The site posed a problem of mixed chemistry: a binder had to cover a long, largely hydrophobic surface, formed by helices and a loop, while accommodating acidic and basic side chains around its rim. The target was a cyclic di-GMP receptor atypical PilZ domain-containing protein from Rhodanobacteraceae.

Target sequence: MNASAWDEFQQLLACEGDWLAELEPLSLPLDERMAAGYAERNLAALGMLDVLDERTAEVSDEDSPLVQDLARMDAKLTALIHIINRVLIPDALTRPRHTLRFNAVGALVPPALAPAGEGALLRIRLDACPSFPLELPVRVERRFPDGRVFLTFENHSDALGEGLERMVFRHHRRRVAVTRQGHGPAA

Starting minibinder, 66 residues: MSFEELLRQARRSRNSMSERDLTYGLPSAFNAVASNPDLSIEDKEIAIQVMLVYLQELIRRRRRRR

Here is the predicted structure of the unmutated complex.
């Protein structure tokens, strides 16, 4: 029995939160060059997020001089990313944030983002890298009575899916870490 | 590809690159550093120079658009 994309989306872990997000019309199917370009740029953004999110999660105060030298270089790279985000701040940072849910299968977007057509480009600016958004070609899979829309990713690849899964898992870990795990076991 | 070659390529191609390609050249250069944990401090500094090449071109284009 083949599960629908919506069923698969609901079964898998997802990022849920408020992000700067946009949808712009995009004609589908993409030509091969456009599809490759979006995939390459999304993988670059996800790769950077892998490094930035991993570094933030690994707070270490090692005494070794080599570890301290590496920590200083990582701090310089992180500072450079912050400078880049300030210098390249897009006008989109003044736009409203939207509550949405997404994972490697697709995205569930609120009515305010619902696309008019069947194909769109979903742009999501993650807080760690607002200057390097994910720009994901999507297709409308289902429109719900409350106005929300479920979108599936067009031209999904194994590499893109794995990158999205890693990002989703790290997002989940950060939420769990913030909610003090050792406090108040149920009696 | 070495970071010296990446830097030469960035300098050669920056004027012909699209704004999207310049923008995502930044995380691409950053990821090349992150994919190799054995890089020297010198190599990391050259990678920062690659990122600055793309950034400087983006800033120059933004100023011309006023």
């Amino acid at each position: 029995m083949n599960a629908s994309a919506w069923d698969e989306f609901q079964q898998l872990l997802a990022c849920e939160g408020d992000w700067l997000a946009e949808l712009e019309p995009l004609s589908l199917p993409l030509d091969e060059r456009m599809a490759a370009g979006y995939a390459e740029r999304n993988l670059a953004a996800l790769g950077m997020l892998d490094v930035l999110d991993e570094r933030t999660a690994e707070v270490s105060d090692e005494d070794s001089p080599l570890v301290q030298d590496l920590a200083r270089m990582d701090a310089k790279l992180t500072a450079l990313i912050h400078i880049i985000n300030r210098v390249l701040i897009p006008d989109a940072l003044t736009r409203p944030r939207h509550t949405l849910r997404f994972n490697a299968v697709g995205a569930l977007v609120p009515p305010a983002l619902a696309p008019a057509g069947e194909g769109a480009l979903l742009r999501i600016r993650l807080d760690a890298c607002p200057s390097f958004p994910l720009e994901l070609p999507v297709r409308v899979e289902r429109r719900f009575p409350d106005g929300r829309v479920f979108l599936t990713f067009e031209n999904h690849s194994d590499a893109l899916g794995e990158g999205l899964e890693r990002m989703v898992f790290r997002h989940h870990r950060r939420r769990v870490a913030v909610t003090r795990q050792g406090h108040g076991p149920a009696a | 590809m070495s970071f010296e070659e990446l830097l030469r390529q960035a300098r050669r191609s920056r004027n012909s690159m699209s704004e999207r390609d310049l923008t995502y050249g930044l995380p691409s250069a950053f990821n090349a550093v992150a994919s190799n944990p054995d890089l020297s401090i010198e190599d990391k500094e050259i990678a920062i120079q690659v990122m600055l090449v793309y950034l400087q071109e983006l800033i120059r284009r933004r100023r011309r658009r006023r």

Nothing here was measured; the structures were predicted, and every binding outcome was inferred from them. Each variant was made from, and compared with, the best design so far, called the template. Residues belong to the binder, which contacted the site through helices 2 and 3, unless marked as the target's.

## Variant 1

The predicted effect of P27L/R62E was weaker binding. P27 had rested against target A44, M48 and F132, and R62 against target L88. The variant could not be placed reliably on the target, so neither replacement could be singled out.

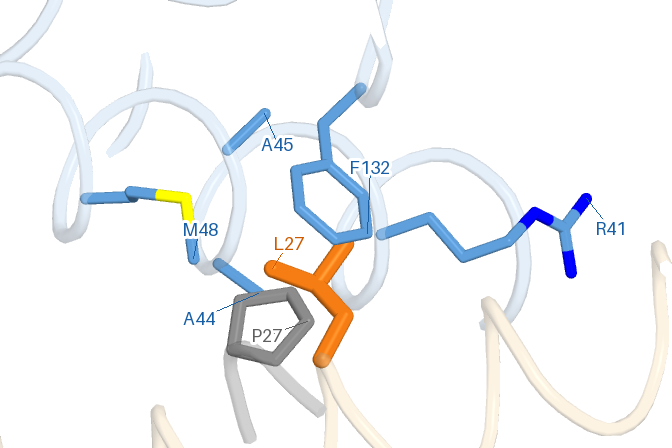
P27L, with the old side chain gray, the new one orange, and target residues including A44, M48 and F132 blue. The close-ups each come from a single predicted structure, whose polar contacts are dashed; the text counts only contacts that most of the models share.

## Variant 2

The computed verdict on R20N/K44R was a severely impaired binder. R20 had formed a salt bridge with target E135, despite nearby target R41 and R123, while K44 had touched target M73. No dependable complex emerged, although losing the charge that paired with target E135 may have contributed.

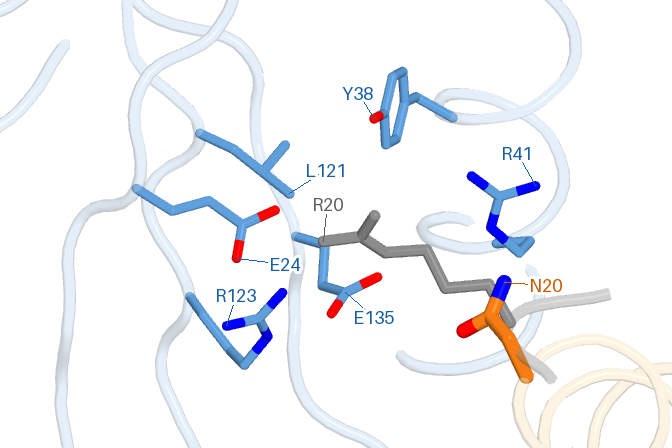
R20N with target R41, R123 and E135.

## Variant 3

With P27M/S35R/R62K, the modelled complex seemed much more tightly bound, and this became the template. In helix 2, M27 kept the proline's partners and added target R41 and A45. Where S35 had made no lasting contact, R35 lay against target G47 and V51 and paired with target D50, despite nearby target R166. K62 touched target V87 as well as L88. Fuller packing, a more regular helix and the new salt bridge were all plausible contributors.

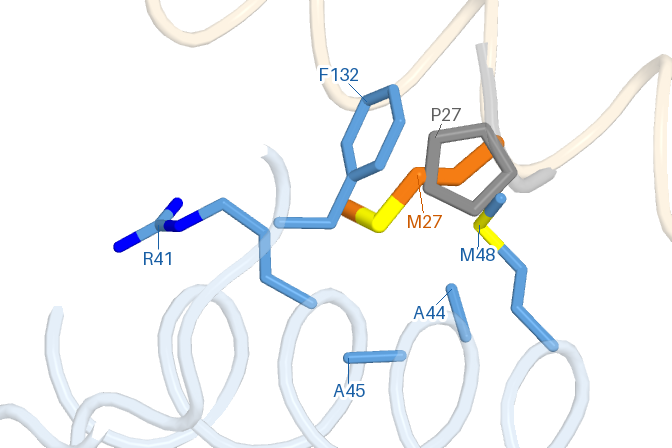
P27M with target R41, A44, A45, M48 and F132.

## Variant 4

For Y24F/L52E, the interface was predicted to bind better, and both replacements were carried forward. F24 retained the tyrosine's contacts with target E40, R41 and A44, suggesting that the hydroxyl was dispensable. In helix 3, E52 leaned on target L80, which L52 had only grazed, and the unchanged E45 gained a salt bridge to target R72. Either replacement could have been responsible.

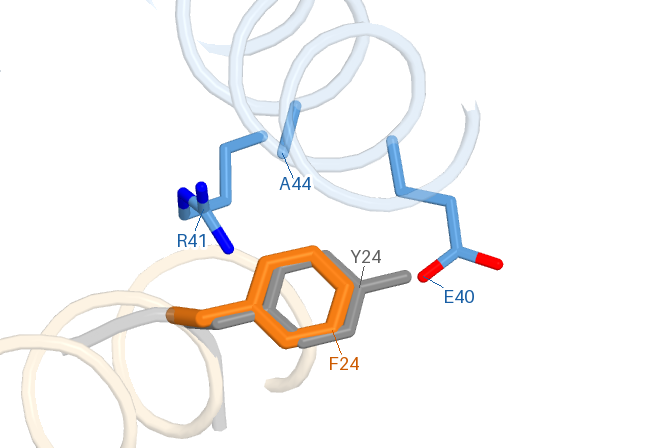
Y24F with target E40, R41 and A44.

## Variant 5

The expected effect of N31K/R35L was much weaker binding. N31 had sat against target G47 and hydrogen-bonded to the backbone of target A44 and M48, whereas K31 merely brushed target A44. L35 kept contact with target V51 but could not pair with target D50. Helix 2 thus lost two polar attachments, which probably explained the decline.

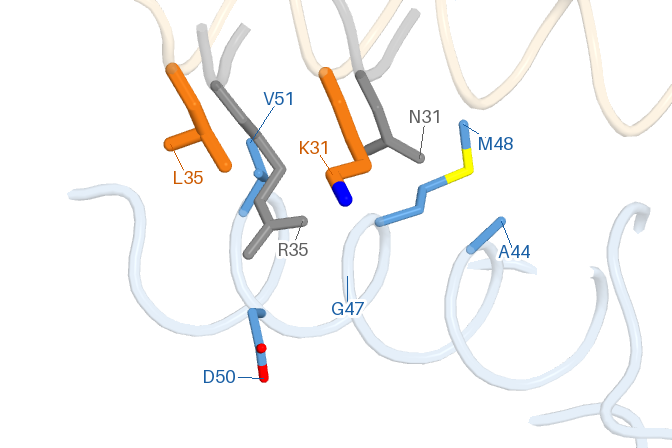
N31K/R35L with target A44, G47, M48, D50 and V51.

## Variant 6

F30V/N31E was predicted to give a greatly impaired binder. F30 had nestled among target M48, V51, L52, L77 and I81, and the variant had no reliable binding geometry. Valine was presumably too short to span this patch, and glutamate could not donate the hydrogen bonds of the asparagine amide.

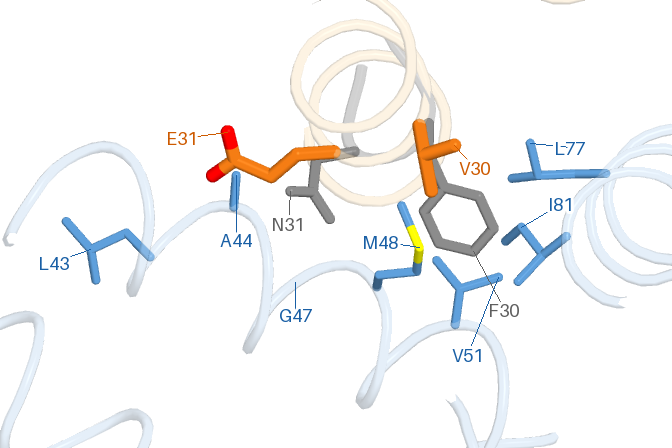
F30V/N31E with target A44, M48, V51, L77 and I81.

## Variant 7

With K44F/E45V/L55W, all in helix 3, the modelled complex seemed far more loosely bound. F44 still touched target M73, but V45 lost both that partner and the salt bridge to target R72. L55 had reached target I83, I84 and L88, of which W55 kept only I84. I41 and I48 also lost contacts, suggesting that the helix was less well seated.

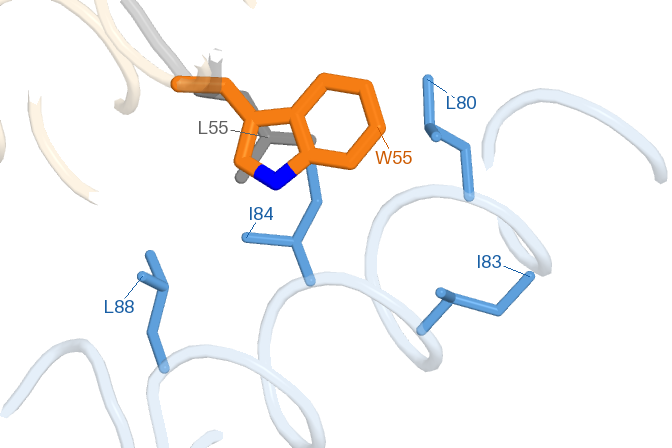
L55W with target L80, I83, I84 and L88.

## Variant 8

For F30M/R65E, the interface was predicted to bind much worse. M30 retained target M48, L77 and I81 but not V51 or L52. N31 lost its hydrogen bond to target M48 and V33 its contact with target L77, although E45 gained a salt bridge to target K76. Position 65 made no persistent contact in either form, so losing the aromatic ring was the likelier cause.

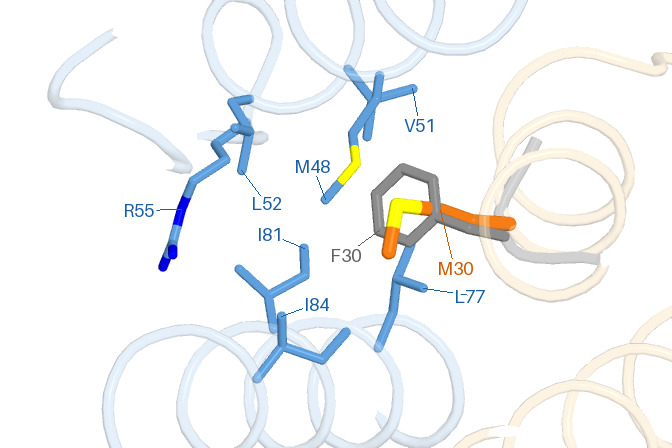
F30M with target M48, V51, L52, L77 and I81.

## Variant 9

The computed effect of N31G/L58H was far weaker binding. G31 gave up the hydrogen bonds to the target backbone, and R20, F24 and M27 each lost some packing, while V33 gained target M73. H58 touched target L88 as leucine had. This pattern pointed toward position 31, where glycine may also have destabilized the helix.

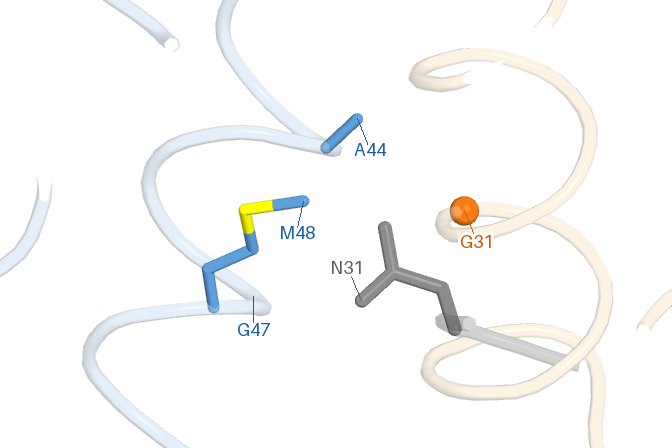
N31G with target A44, G47 and M48.

## Variant 10

The predicted verdict on N31D/A34G was a strongly impaired binder. D31 stayed against target G47 but made neither backbone hydrogen bond, consistent with a carboxylate having the amide's size but no donor. G34 lacked the methyl group that had met target V51. R35 also shifted its packing from target G47 to D50, and E52 left target L80.

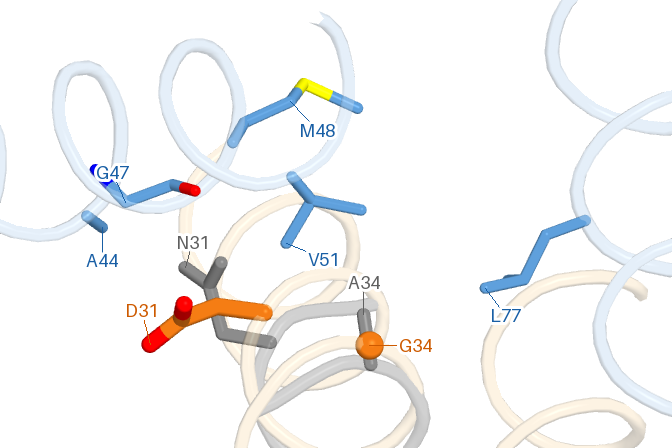
N31D/A34G with target A44, G47, M48, V51 and L77.

## Variant 11

With S28N/E42P/K62R, the modelled complex seemed about as tightly bound, and the template was retained. N28 only skimmed target A44, and position 42 remained out of steady contact. K62 had made marginal contacts in this template, whereas R62 lay against target L88 and hydrogen-bonded to its backbone. These additions at the edge of the site brought no evident net benefit.

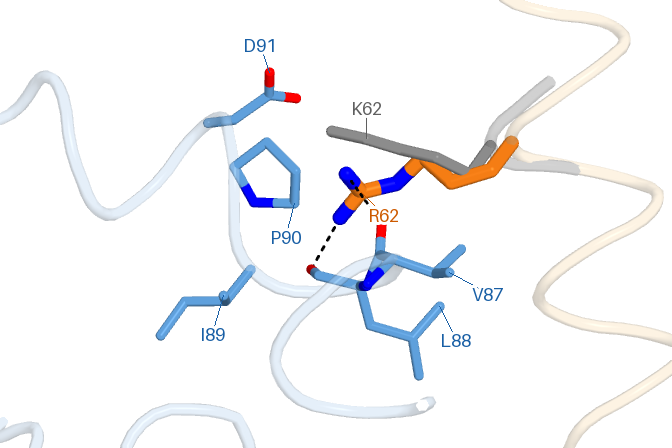
K62R with target V87, L88 and D91.

## Variant 12

For M27Y/V33M, the interface was expected to bind far worse. Y27 kept target M48 and F132 but exchanged target A44 and A45 for I81, C129 and a hydrogen bond to S131. M33 lost target L77, and L26, F30 and N31 each lost a contact, although D21 paired with target R41. The rigid ring may have disturbed its neighbours, but its effect was not separated from that of V33M.

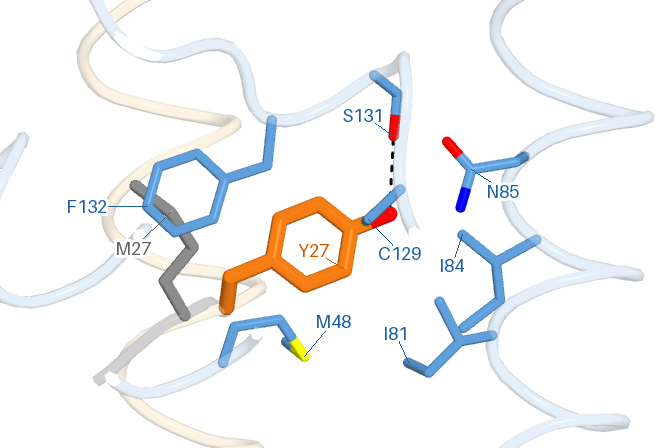
M27Y with target M48, I81, C129, S131 and F132.

## Variant 13

The predicted effect of R35K/K44M/E45Q was much weaker binding. K35 preserved the arginine's packing and its salt bridge to target D50, and M44 added target L70. Neutral Q45, however, lost the salt bridge to target R72, and I48 parted from target M73. As in variant 7, removing the charge at 45 was a possible cause, though the contacts did not fully explain so large a decline.

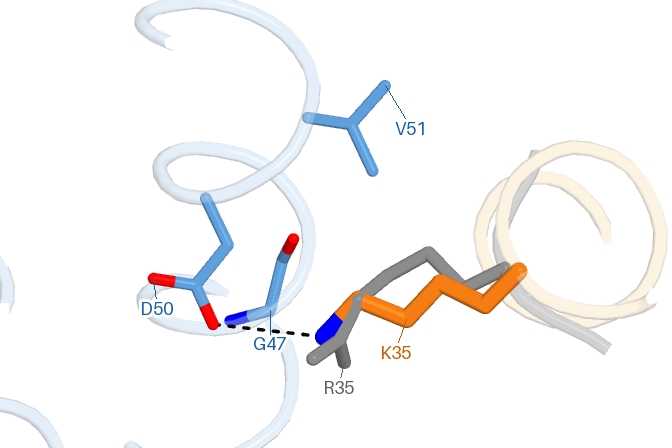
R35K with target G47, D50 and V51.

## Variant 14

F24E/L26M/F30Y was computed to be an impaired binder. E24 traded aromatic packing against target E40, R41 and A44 for a salt bridge to target R41, while M26 and Y30 kept their predecessors' partners. R20 and N31 lost some packing, and E45 no longer paired with target R72. The new ion pair may have been a poor substitute for the ring, or the Y30 hydroxyl may have been costly to bury.

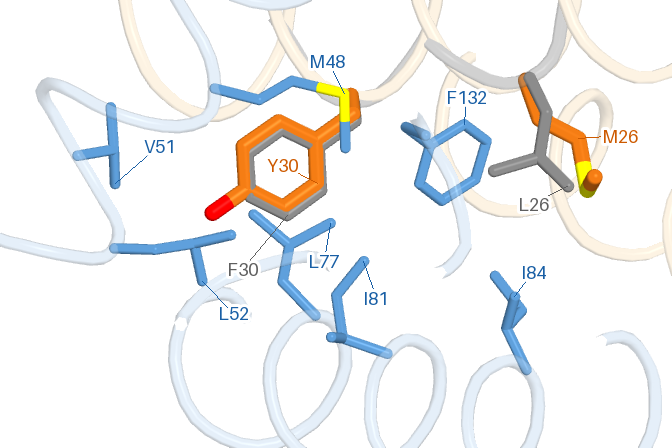
L26M/F30Y with target M48, V51, L77, I84 and F132.

## Variant 15

With L26M/I59F/R65H, the predicted complex seemed roughly as tightly bound, leaving the template unchanged. M26 met target I84 and F132 as leucine had, F59 added target L88 to V87, and H65 had no stable partner. The apparent tolerance of M26 suggested that the other replacements accounted for the loss in variant 14.

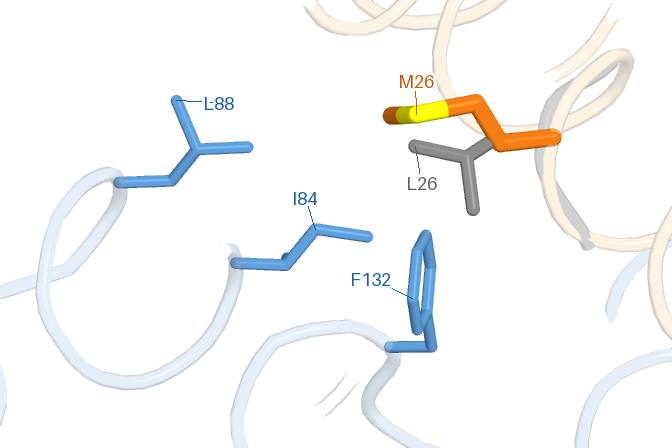
L26M with target I84, L88 and F132.

## Variant 16

For L26W/Q56A, the interface was predicted to bind better, and this became the template. W26 kept target I84 and F132 and extended to target M48, L80 and I81. T23 and the backbone of R20 gained hydrogen bonds to target R41, while L55 and L58 lost target L88. Position 56 had no steady contact before or after, so the broad indole ring was the more probable source of the gain.

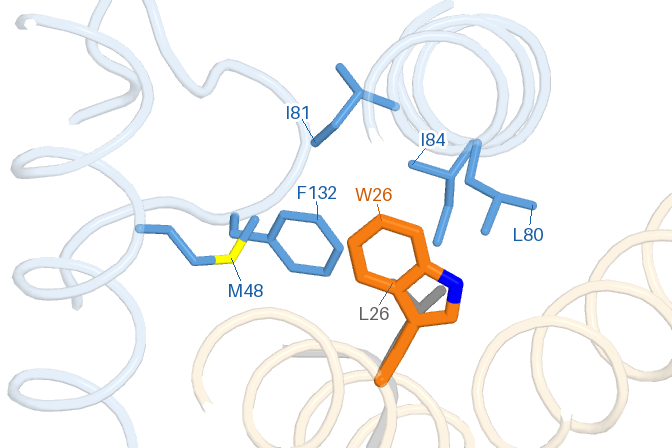
L26W with target M48, L80, I81, I84 and F132.

## Variant 17

The computed verdict on V33I/A47L/R65A was an essentially equivalent binder, and the replacements were not kept. I33 touched target L77 as valine had, and positions 47 and 65 stayed without lasting contacts. I48 gained target L80 while I41 lost target L70 and M73, shifts that may have offset each other.

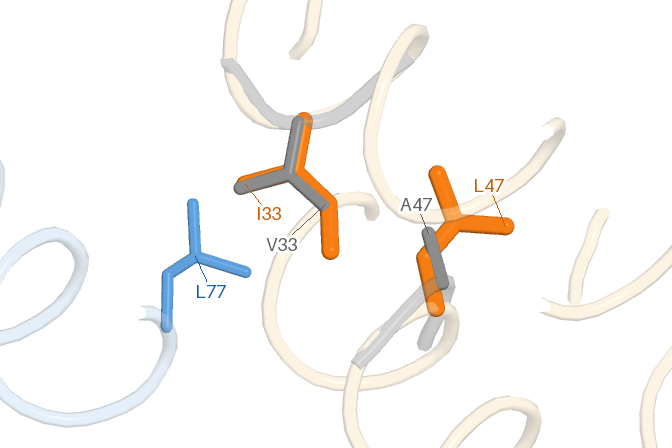
V33I/A47L with target L77.

## Final design

The best design was variant 16, carrying Y24F/L26W/P27M/S35R/L52E/Q56A/R62K relative to the start. It was predicted to bind far better than the starting minibinder, through a confidently modelled interface.

Final sequence: MSFEELLRQARRSRNSMSERDLTFGWMSAFNAVARNPDLSIEDKEIAIQVMEVYLAELIRRKRRRR

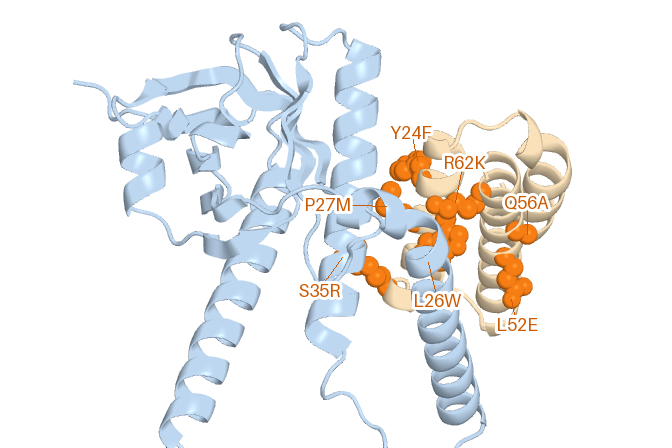
The final complex, with the target pale blue, the binder pale orange and side chains that differ from the start as orange spheres.

## Preferences of the target

The predictions favored a hydrophobic core on helix 2, with W26, flexible M27 and aromatic F30 covering the surface around target M48, I81 and F132, and F24 alongside. They also favored a small hydrogen-bond donor, N31, against the target backbone. Helix 3 supplied aliphatic packing through I41, I48, M51, L55 and I59. At the rim, complementary charges paired R20 with target E135, R35 with target D50, and E45 with target R72 and K76.

Because replacements were always combined, preferences at single positions remained inferences. Variants with I33, F59 or R62 were about neutral, so extra peripheral contacts were not enough. The predictions argued against replacing N31 with a charged residue or glycine, removing the ring at 30, placing tyrosine at 27 or tryptophan at 55, and neutralizing the charges at 20, 35 or 45.